# Antibody contacts on an ArsR family transcriptional regulator

This site on an ArsR family transcriptional regulator posed a problem of mixed chemistry. An antibody Fv had to cover aliphatic and aromatic side chains lying among carboxylates and small hydroxyl groups, which are costly to strip of water unless they find new partners.

All structures and outcomes here were computed from predictions of the interface, and none was measured. Numbering is sequential along each chain and follows no antibody scheme.

Target sequence: MIVVPDKTMKLKYSIIGAGSRILKELDTPQTVSSLWEKVRHSDEVGTFDKYVLILDFLYALGLIEFKEGLLKKVNKNDKEGQMR

Starting design: VH: EVQLQESGPSLVKPSQTLSLTCSVTGDSITNDVWSWIRKFPGNKLEYMGYILTIRMIYYHPSLKSRISITRDTSKNQYYLQLNSVTTEDTATYYCARFPMDYWGQGTSVTVSS VL: DIVLTQSPATLSVTPGDSVSLSCRASQSVGSNLHWYQQKSHESPRLLIKYASERASGIPSRFSGSGSGTDFTLSINSVETEDFGMYFCQQGDSSPYTFGGGTKLEIK

Co-folded model of the target and the binder:
């Protein structure tokens, strides 16, 4: 049993679930505002503050990229393993 | 309550760099998307760019070569730097929190010899 | 870039009148269209987000409608505090763009 502060564990756990919800909506490149439009009523995402934290989390994991104002889901074929 | 306030010079000479600061109170700048907007004489508004994280920064394509938006989370401030200004950059500059529900009061900047 | 065309450029009305302001996009923006009010010497104020949702603290006399390319801001029974500039803004495509504005003035 981990005795880590509950606040930190809840945020990380919640971000993972909400991150999956956001990745489902990223079938095409989108602006921050367009993606928020699609997920802003979702229970998993909740508030805009949480949405921003989720985007930062997904970006740090390399699951999304951000170019010219557009969010894009990273797929397996974009990884260096295929480019040799 | 969230408050934003712009600060910086009101007069900048052509070819110099315009540097503005947005000071935020009542919220942490790590939690939201922080924008710069400017309003030209004649009431034309331009969305200049925003910062979400140090890695996710957006710039308007026409400004991309000379604009920089950065932040300092320890001071709860974010910044606009616009290089090589001309008289065409004369405008009122606003900082705003996305979805633009909070705006600073605006700061008038004149680019003139 | 998506061009937002607002009409009319100026709308002169008497307090108590009901008015509609138009914003037309050069291509579809879905529902990603927002409305702002700016009074003289003040900062812009968000009125309507995502075509039809009133922002926090905005009176119910303001409403928004439309999707795609044609959008309307309606003010039911204009009050003296409502005079000023109104701008639309799209967030569907990069770059985000604003309309040219409609001035609402007292007749």
């Amino acid at each position: 049993m981990i005795v880590v502060p509950d606040k930190t564990m809840k945020l990380k756990y919640s971000i993972i679930g909400a991150g999956s919800r956001i990745l489902k909506e990223l079938d095409t490149p989108q602006t921050v505002s367009s993606l928020w439009e699609k997920v802003r009523h979702s229970d998993e995402v909740g508030t805009f503050d949480k949405y921003v934290l989720i985007l930062d989390f997904l970006y740090a994991l390399g699951l999304i990229e951000f170019k010219e104002g557009l969010l894009k889901k990273v797929n397996k074929n974009d990884k260096e393993g295929q480019m040799r | 309550e969230v408050q934003l306030q712009e600060s910086g010079p009101s007069l900048v000479k052509p070819s110099q760099t315009l540097s503005l600061t947005c000071s935020v109170t009542g919220d942490s700048i790590t939690n939201d998307v922080w924008s710069w907007i400017r309003k030209f004489p004649g009431n034309k508004l331009e969305y200049m760019g925003y910062i979400l994280t140090i890695r996710m920064i957006y710039y308007h394509p026409s400004l991309k070569s000379r604009i920089s938006i950065t932040r300092d989370t320890s001071k709860n401030q974010y910044y606009l730097q616009l290089n090589s200004v001309t008289t065409e950059d004369t405008a009122t500059y606003y900082c705003a929190r996305f979805p633009m529900d909070y705006w600073g009061q605006g700061t008038s900047v004149t680019v003139s010899s | 870039d998506i061009v937002l065309t607002q009409s009319p450029a100026t709308l002169s009305v008497t307090p108590g009148d009901s008015v509609s302001l138009s914003c037309r996009a050069s291509q579809s923006v879905g529902s990603n269209l927002h409305w702002y009010q700016q009074k003289s010497h003040e900062s812009p104020r968000l009125l309507i987000k995502y075509a039809s949702e009133r922002a926090s603290g905005i009176p119910s006399r303001f409403s928004g409608s439309g999707s795609g390319t044609d959008f309307t801001l309606s003010i039911n029974s204009v009050e003296t505090e409502d005079f000023g500039m109104y701008f639309c803004q799209q967030g569907d495509s990069s770059p985000y763009t604003f309309g040219g504005g409609t001035k609402l003035e007292i007749k």

## CDR-L3 and the heavy-chain loops

Trial 1 combined heavy-chain N31->E + L52->T with light-chain S94->D + Y96->F. Heavy-chain N31 had grazed target D49 and V52, and L52 had rested on V52. Light-chain S94 had hydrogen-bonded to the backbone of target E68, and Y96 to that of S33 while covering T31 and S33.

The swaps yielded a binder predicted to grip far less firmly than the parent sequence, the best design so far. No reliable pose emerged to show why.

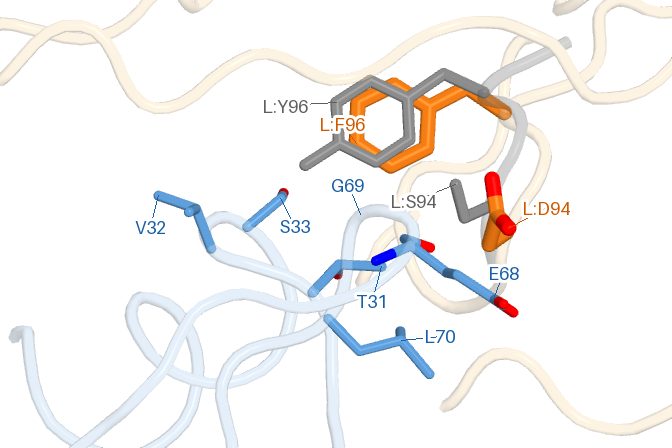
Light-chain S94->D + Y96->F near target T31, S33 and E68, with old side chains gray, new ones orange and target residues blue. These views use one predicted model apiece and draw its polar contacts as dashes; the text follows the consensus of the predictions, so the two can differ.

Trial 2 made heavy-chain Y50->L + M56->Q and light-chain G91->P + S94->Y. Heavy-chain Y50 had lain against target V32 and F66, and M56 against target L55, Y59 and F66. The light-chain pair had hydrogen-bonded to target T31 and E68, respectively.

The predicted consequence was greatly weakened binding, with no dependable pose. Lost hydrophobic cover or proline's constrained backbone might have been responsible.

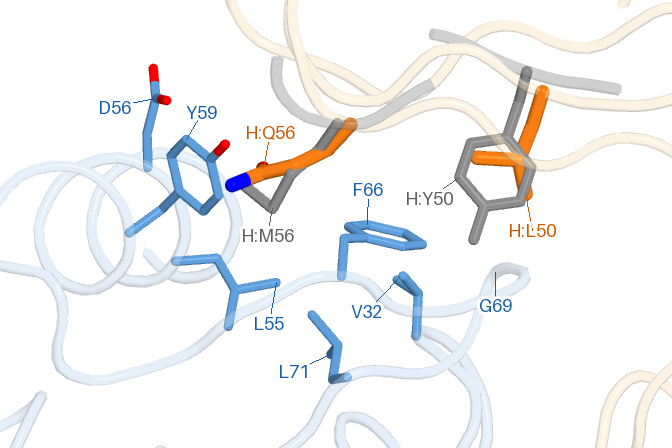
Heavy-chain M56->Q + Y50->L beside target V32, L55, Y59 and F66.

## The acidic edge at target D49 and D56

Trial 3 made heavy-chain N31->K, where asparagine had only brushed target D49 and V52. The model indicated essentially unaltered binding. Lysine leaned on target D49 without forming a salt bridge, and light-chain S31 lost its backbone hydrogen bond to target E37. A nearby opposite charge was apparently not enough.

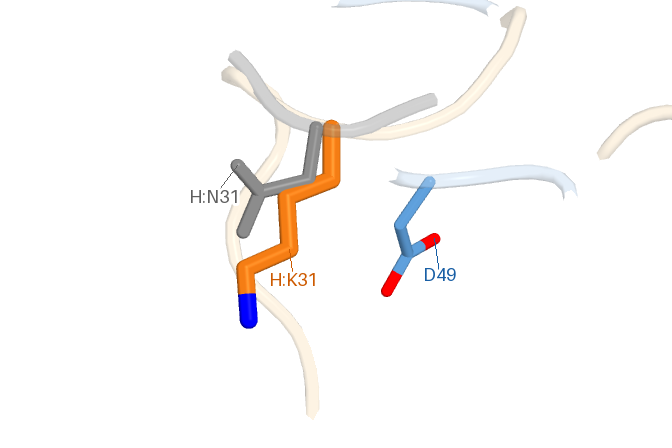
Heavy-chain N31->K next to target D49.

Trial 4 paired heavy-chain N31->S + R55->H, replacing the same asparagine and an arginine that had formed a salt bridge with target D56 and touched Y59.

With these swaps, affinity was expected to stay about level. Serine remained peripheral, histidine kept only the contact with target Y59, and heavy-chain L52 reached target V32. The salt bridge seemed dispensable.

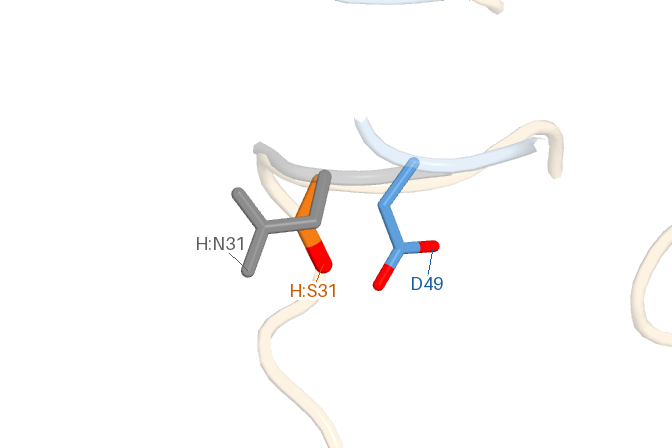
Heavy-chain N31->S next to target D49.

## Around target S33, F48 and V52

Trial 5 made light-chain N32->Y. The asparagine had sat against target S33, hydrogen-bonding to both its backbone and its hydroxyl. This swap alone gave a binder with a much looser predicted grip and no credible pose. A bulky ring probably could not reproduce the amide's close polar fit.

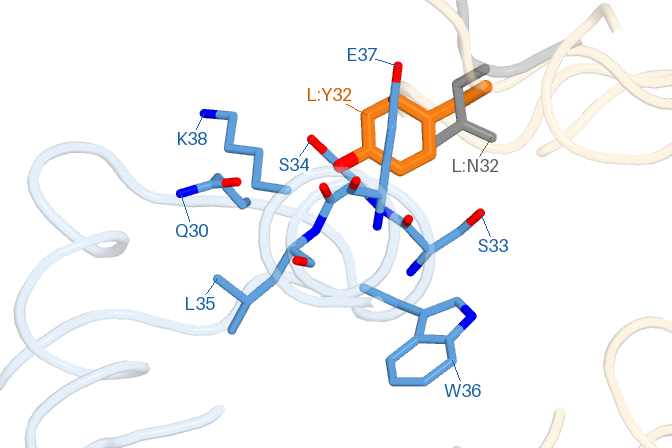
Light-chain N32->Y, laid onto the parent sequence's pose, near target S33, S34 and E37.

Trial 6 made heavy-chain L52->R + F98->Y. The leucine had contacted target V52, and the CDR-H3 phenylalanine target S33 and F48. The computed result was severely weakened binding, and the complex could not be placed with confidence. Both swaps brought polar groups toward nonpolar surface, so either could have hurt.

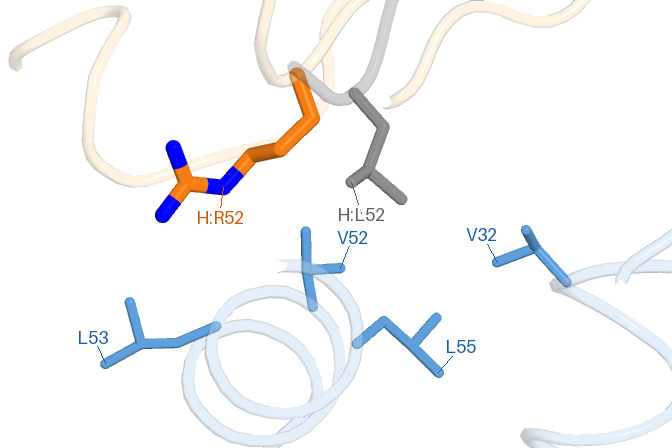
Heavy-chain L52->R among target V32, V52 and L55.

Trial 7 joined heavy-chain V33->F + light-chain N32->R, replacing a valine on target F48 and the asparagine bonded to target S33. The model reported heavily impaired binding.

Phenylalanine touched target V32 and F48, while arginine lay along target S34 and E37 without the bonds to S33. Light-chain Y50 and S31 also lost hydrogen bonds. New contacts elsewhere apparently did not offset the disrupted polar network, though the larger ring may have shared the blame.

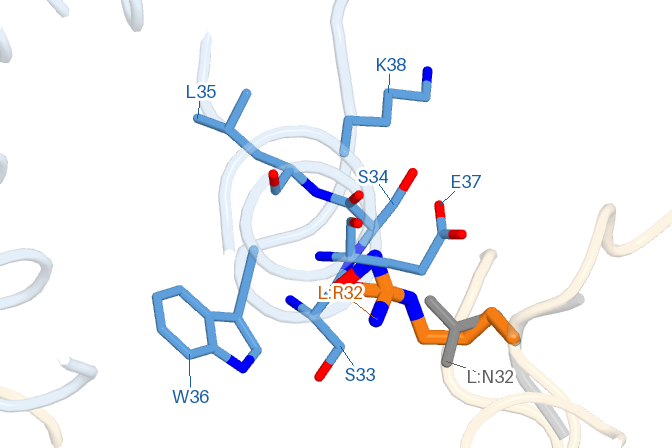
Light-chain N32->R near target S33, S34 and E37.

Trial 8 made heavy-chain V33->S, again replacing the valine on target F48. Affinity was predicted to increase, and this variant became the parent sequence.

Serine only skimmed target V52, while heavy-chain L52 gained contact with target V32. A smaller side chain may have let the loops settle, but that added contact had also appeared in trials 4 and 7, so it did not explain the gain.

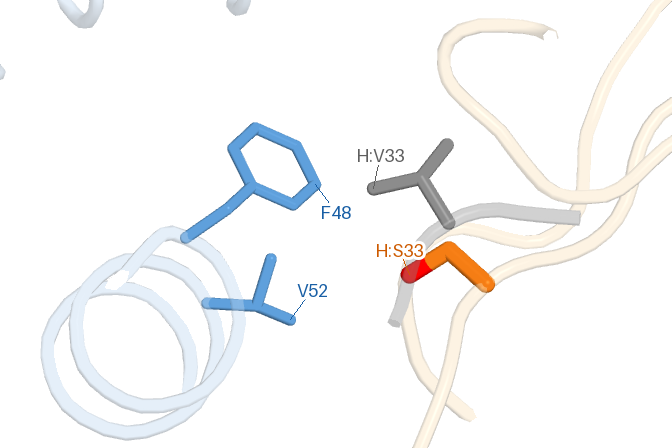
Heavy-chain V33->S beside target F48 and V52.

## CDR-H2 and the light-chain hydrogen bonds

Trial 9 combined heavy-chain Y50->F + L52->R + I57->M with light-chain Y50->G. Heavy-chain Y50 and, faintly, I57 had touched target F66, while L52 had met target V32 and V52. Light-chain Y50 had hydrogen-bonded to target S33 and covered W36, E37 and R40.

The resulting binder was modelled as holding far less firmly, with no trustworthy pose. Removing the light-chain ring and placing arginine against two valines were both plausible causes.

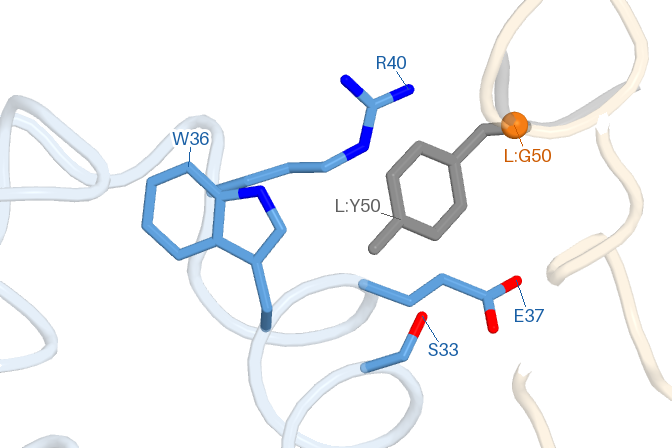
Light-chain Y50->G, laid onto the parent sequence's pose, with target S33, W36, E37 and R40.

Trial 10 made heavy-chain L52->M at the contact with target V32 and V52. The predicted consequence was preserved binding. Methionine kept both valines and also reached target L55, suggesting that another nonpolar side chain fitted but extra reach added little.

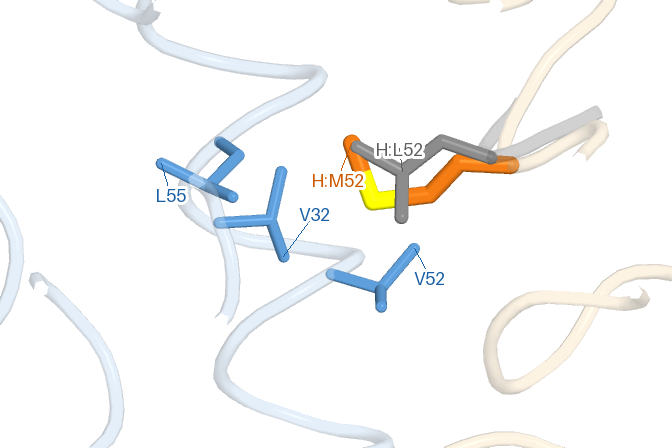
Heavy-chain L52->M with target V32, V52 and L55.

Trial 11 made light-chain G91->T, where the glycine backbone had hydrogen-bonded to target T31. Modelled binding was about unchanged.

Threonine kept that bond and both touched and hydrogen-bonded to target S33. However, light-chain N32 lost its bond to that serine's hydroxyl, and light-chain Y96 its packing there. The swap probably just exchanged partners.

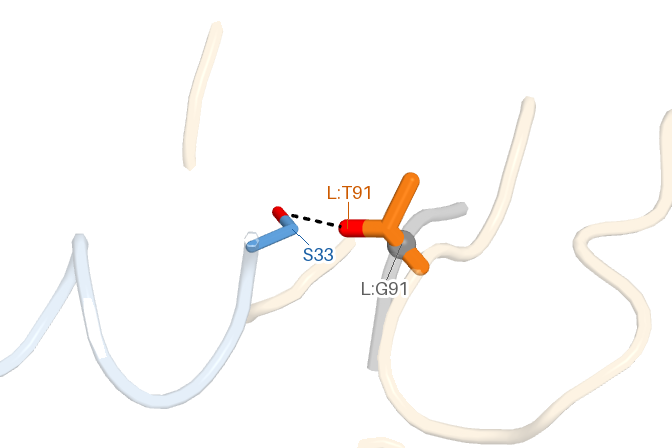
Light-chain G91->T beside target S33.

Trial 12 combined heavy-chain M56->L with light-chain N32->K + S94->H + Y96->R. Methionine had spanned target L55, D56, Y59 and F66. Light-chain N32 and Y96 had hydrogen-bonded to target S33, and S94 to target E68.

With these swaps, predicted affinity fell sharply, and no reliable pose remained. Long cationic side chains may have crowded target S33, although no swap was isolated.

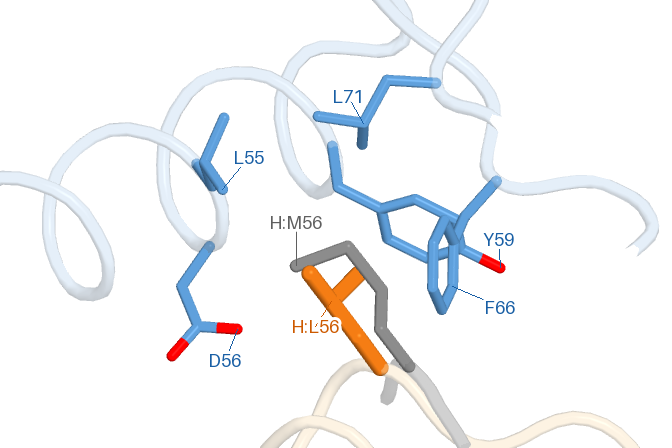
Heavy-chain M56->L among target L55, D56, Y59 and F66.

## The acidic edge and the CDR-L3 surface

Trial 13 paired heavy-chain D32->N + light-chain D92->Y. The heavy-chain aspartate had sat near the like charge of target D49, and the light-chain one had grazed target T31 and S34. The pair yielded a binder predicted to grip more firmly, and both swaps entered the parent sequence.

The new asparagine touched target F48 and hydrogen-bonded to D49. The tyrosine stayed marginal, while light-chain N32 gained a hydrogen bond to target S34. Relief of charge repulsion was a likely reason, but neither swap was tested alone.

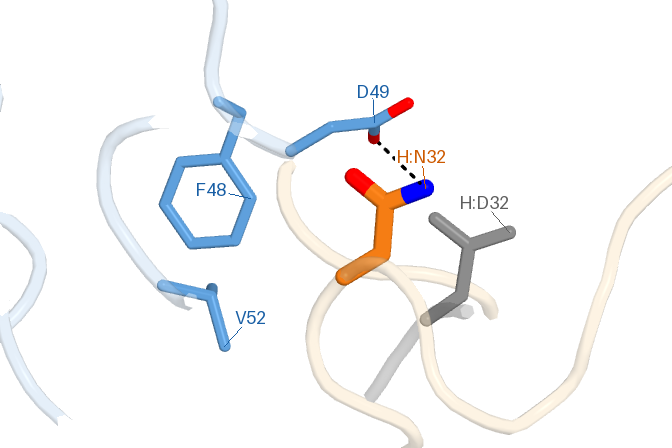
Heavy-chain D32->N near target F48, D49 and V52.

Trial 14 made heavy-chain R55->H alone, replacing the arginine that bridged to target D56 and lay on Y59. The computed consequence was roughly preserved binding. Histidine retained the ring contact and lost the bridge, whose attraction may have barely repaid the cost of desolvating it.

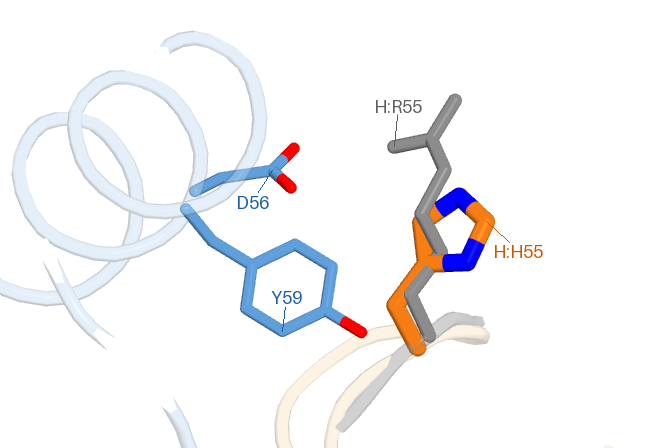
Heavy-chain R55->H beside target D56 and Y59.

Trial 15 made heavy-chain N31->S + light-chain S94->T. The asparagine by then rested on target D49, and the serine bonded to the backbone of target E68. The model showed practically unaltered binding.

Both contacts survived, and threonine added one with target G69. Heavy-chain N32 lost its hydrogen bond to target D49, and light-chain Y96 its bond to target S33, suggesting that neither was essential.

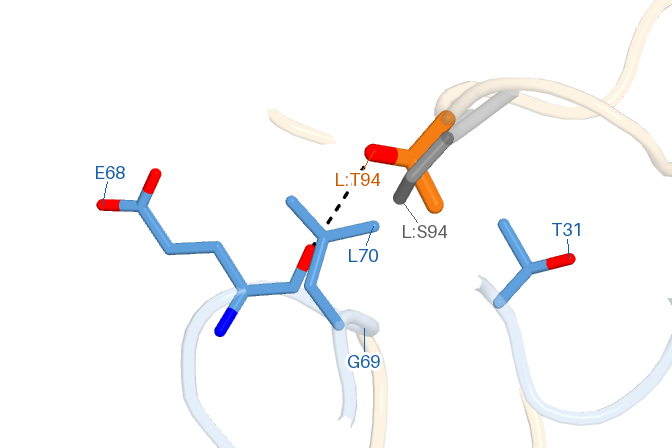
Light-chain S94->T near target E68 and G69.

Trial 16 combined heavy-chain I54->P + R55->H with light-chain G91->D + S94->T. The isoleucine had made no lasting contact, and the arginine had engaged target D56 and Y59. The glycine and serine had hydrogen-bonded to target T31 and E68, respectively. Affinity was expected to rise, and all four swaps were carried forward.

Aspartate kept the backbone bond to target T31 and added packing and a hydrogen bond at target S33. Threonine met target G69 without bonding to E68, histidine stayed on target Y59, and proline had no steady partner. Heavy-chain L52 reached target F48, and heavy-chain F98 reached target W36.

Proline might have stiffened CDR-H2, or aspartate might have suited the target's hydroxyl. Threonine had made the same contacts as this aspartate without benefit in trial 11, so the cause remained unresolved.

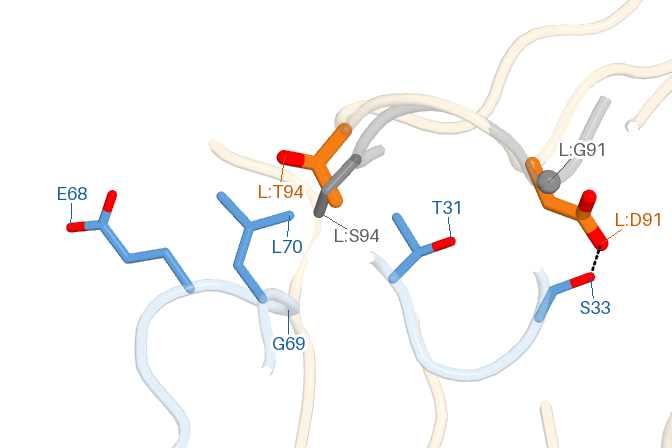
Light-chain G91->D + S94->T with target T31, S33, E68 and G69.

Trial 17 made light-chain Y96->D, removing a ring that by then touched only target T31. The binder was predicted to grip about as firmly as the parent sequence, which was retained. Aspartate found no stable contact, so the ring probably contributed little in this setting.

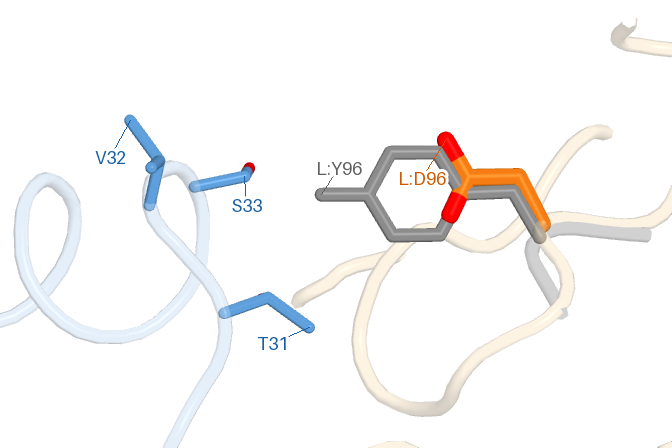
Light-chain Y96->D near target T31, V32 and S33.

## The whole interface

The best design came from trial 16, with predicted binding far better than at the start. It carried heavy-chain D32->N + V33->S + I54->P + R55->H and light-chain G91->D + D92->Y + S94->T.

Final design: VH: EVQLQESGPSLVKPSQTLSLTCSVTGDSITNNSWSWIRKFPGNKLEYMGYILTPHMIYYHPSLKSRISITRDTSKNQYYLQLNSVTTEDTATYYCARFPMDYWGQGTSVTVSS VL: DIVLTQSPATLSVTPGDSVSLSCRASQSVGSNLHWYQQKSHESPRLLIKYASERASGIPSRFSGSGSGTDFTLSINSVETEDFGMYFCQQDYSTPYTFGGGTKLEIK

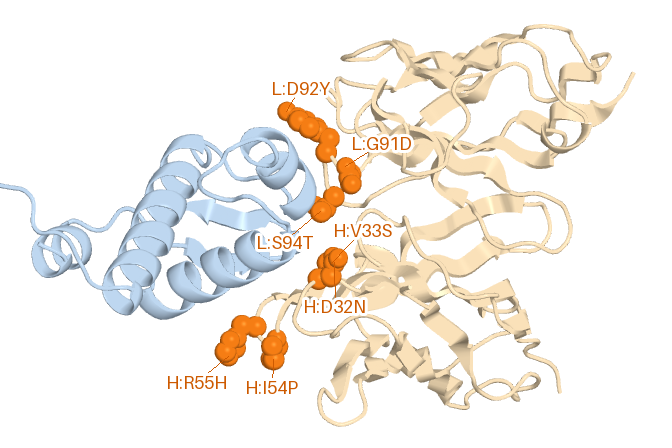
The final complex, with the target pale blue, the binder pale orange and side chains that differ from the start as orange spheres.

The predictions favored nonpolar cover from the heavy chain: leucine or methionine at 52 against target V32 and V52, Y50 and M56 around target F66, and F98 against target W36 and F48. Around target S33 they favored hydrogen-bonding partners, supplied by light-chain N32, Y50 and D91. They also favored a small serine at heavy-chain 33 and, probably, a neutral residue at heavy-chain 32 near target D49.

Heavy-chain 31 and 55 tolerated change, as did light-chain 94 and 96 in later designs. The clearest thing to avoid was a bulky replacement for light-chain N32. Polar or charged residues at heavy-chain 52 and loss of the light-chain Y50 ring also looked unfavorable, though these were tested only alongside other swaps.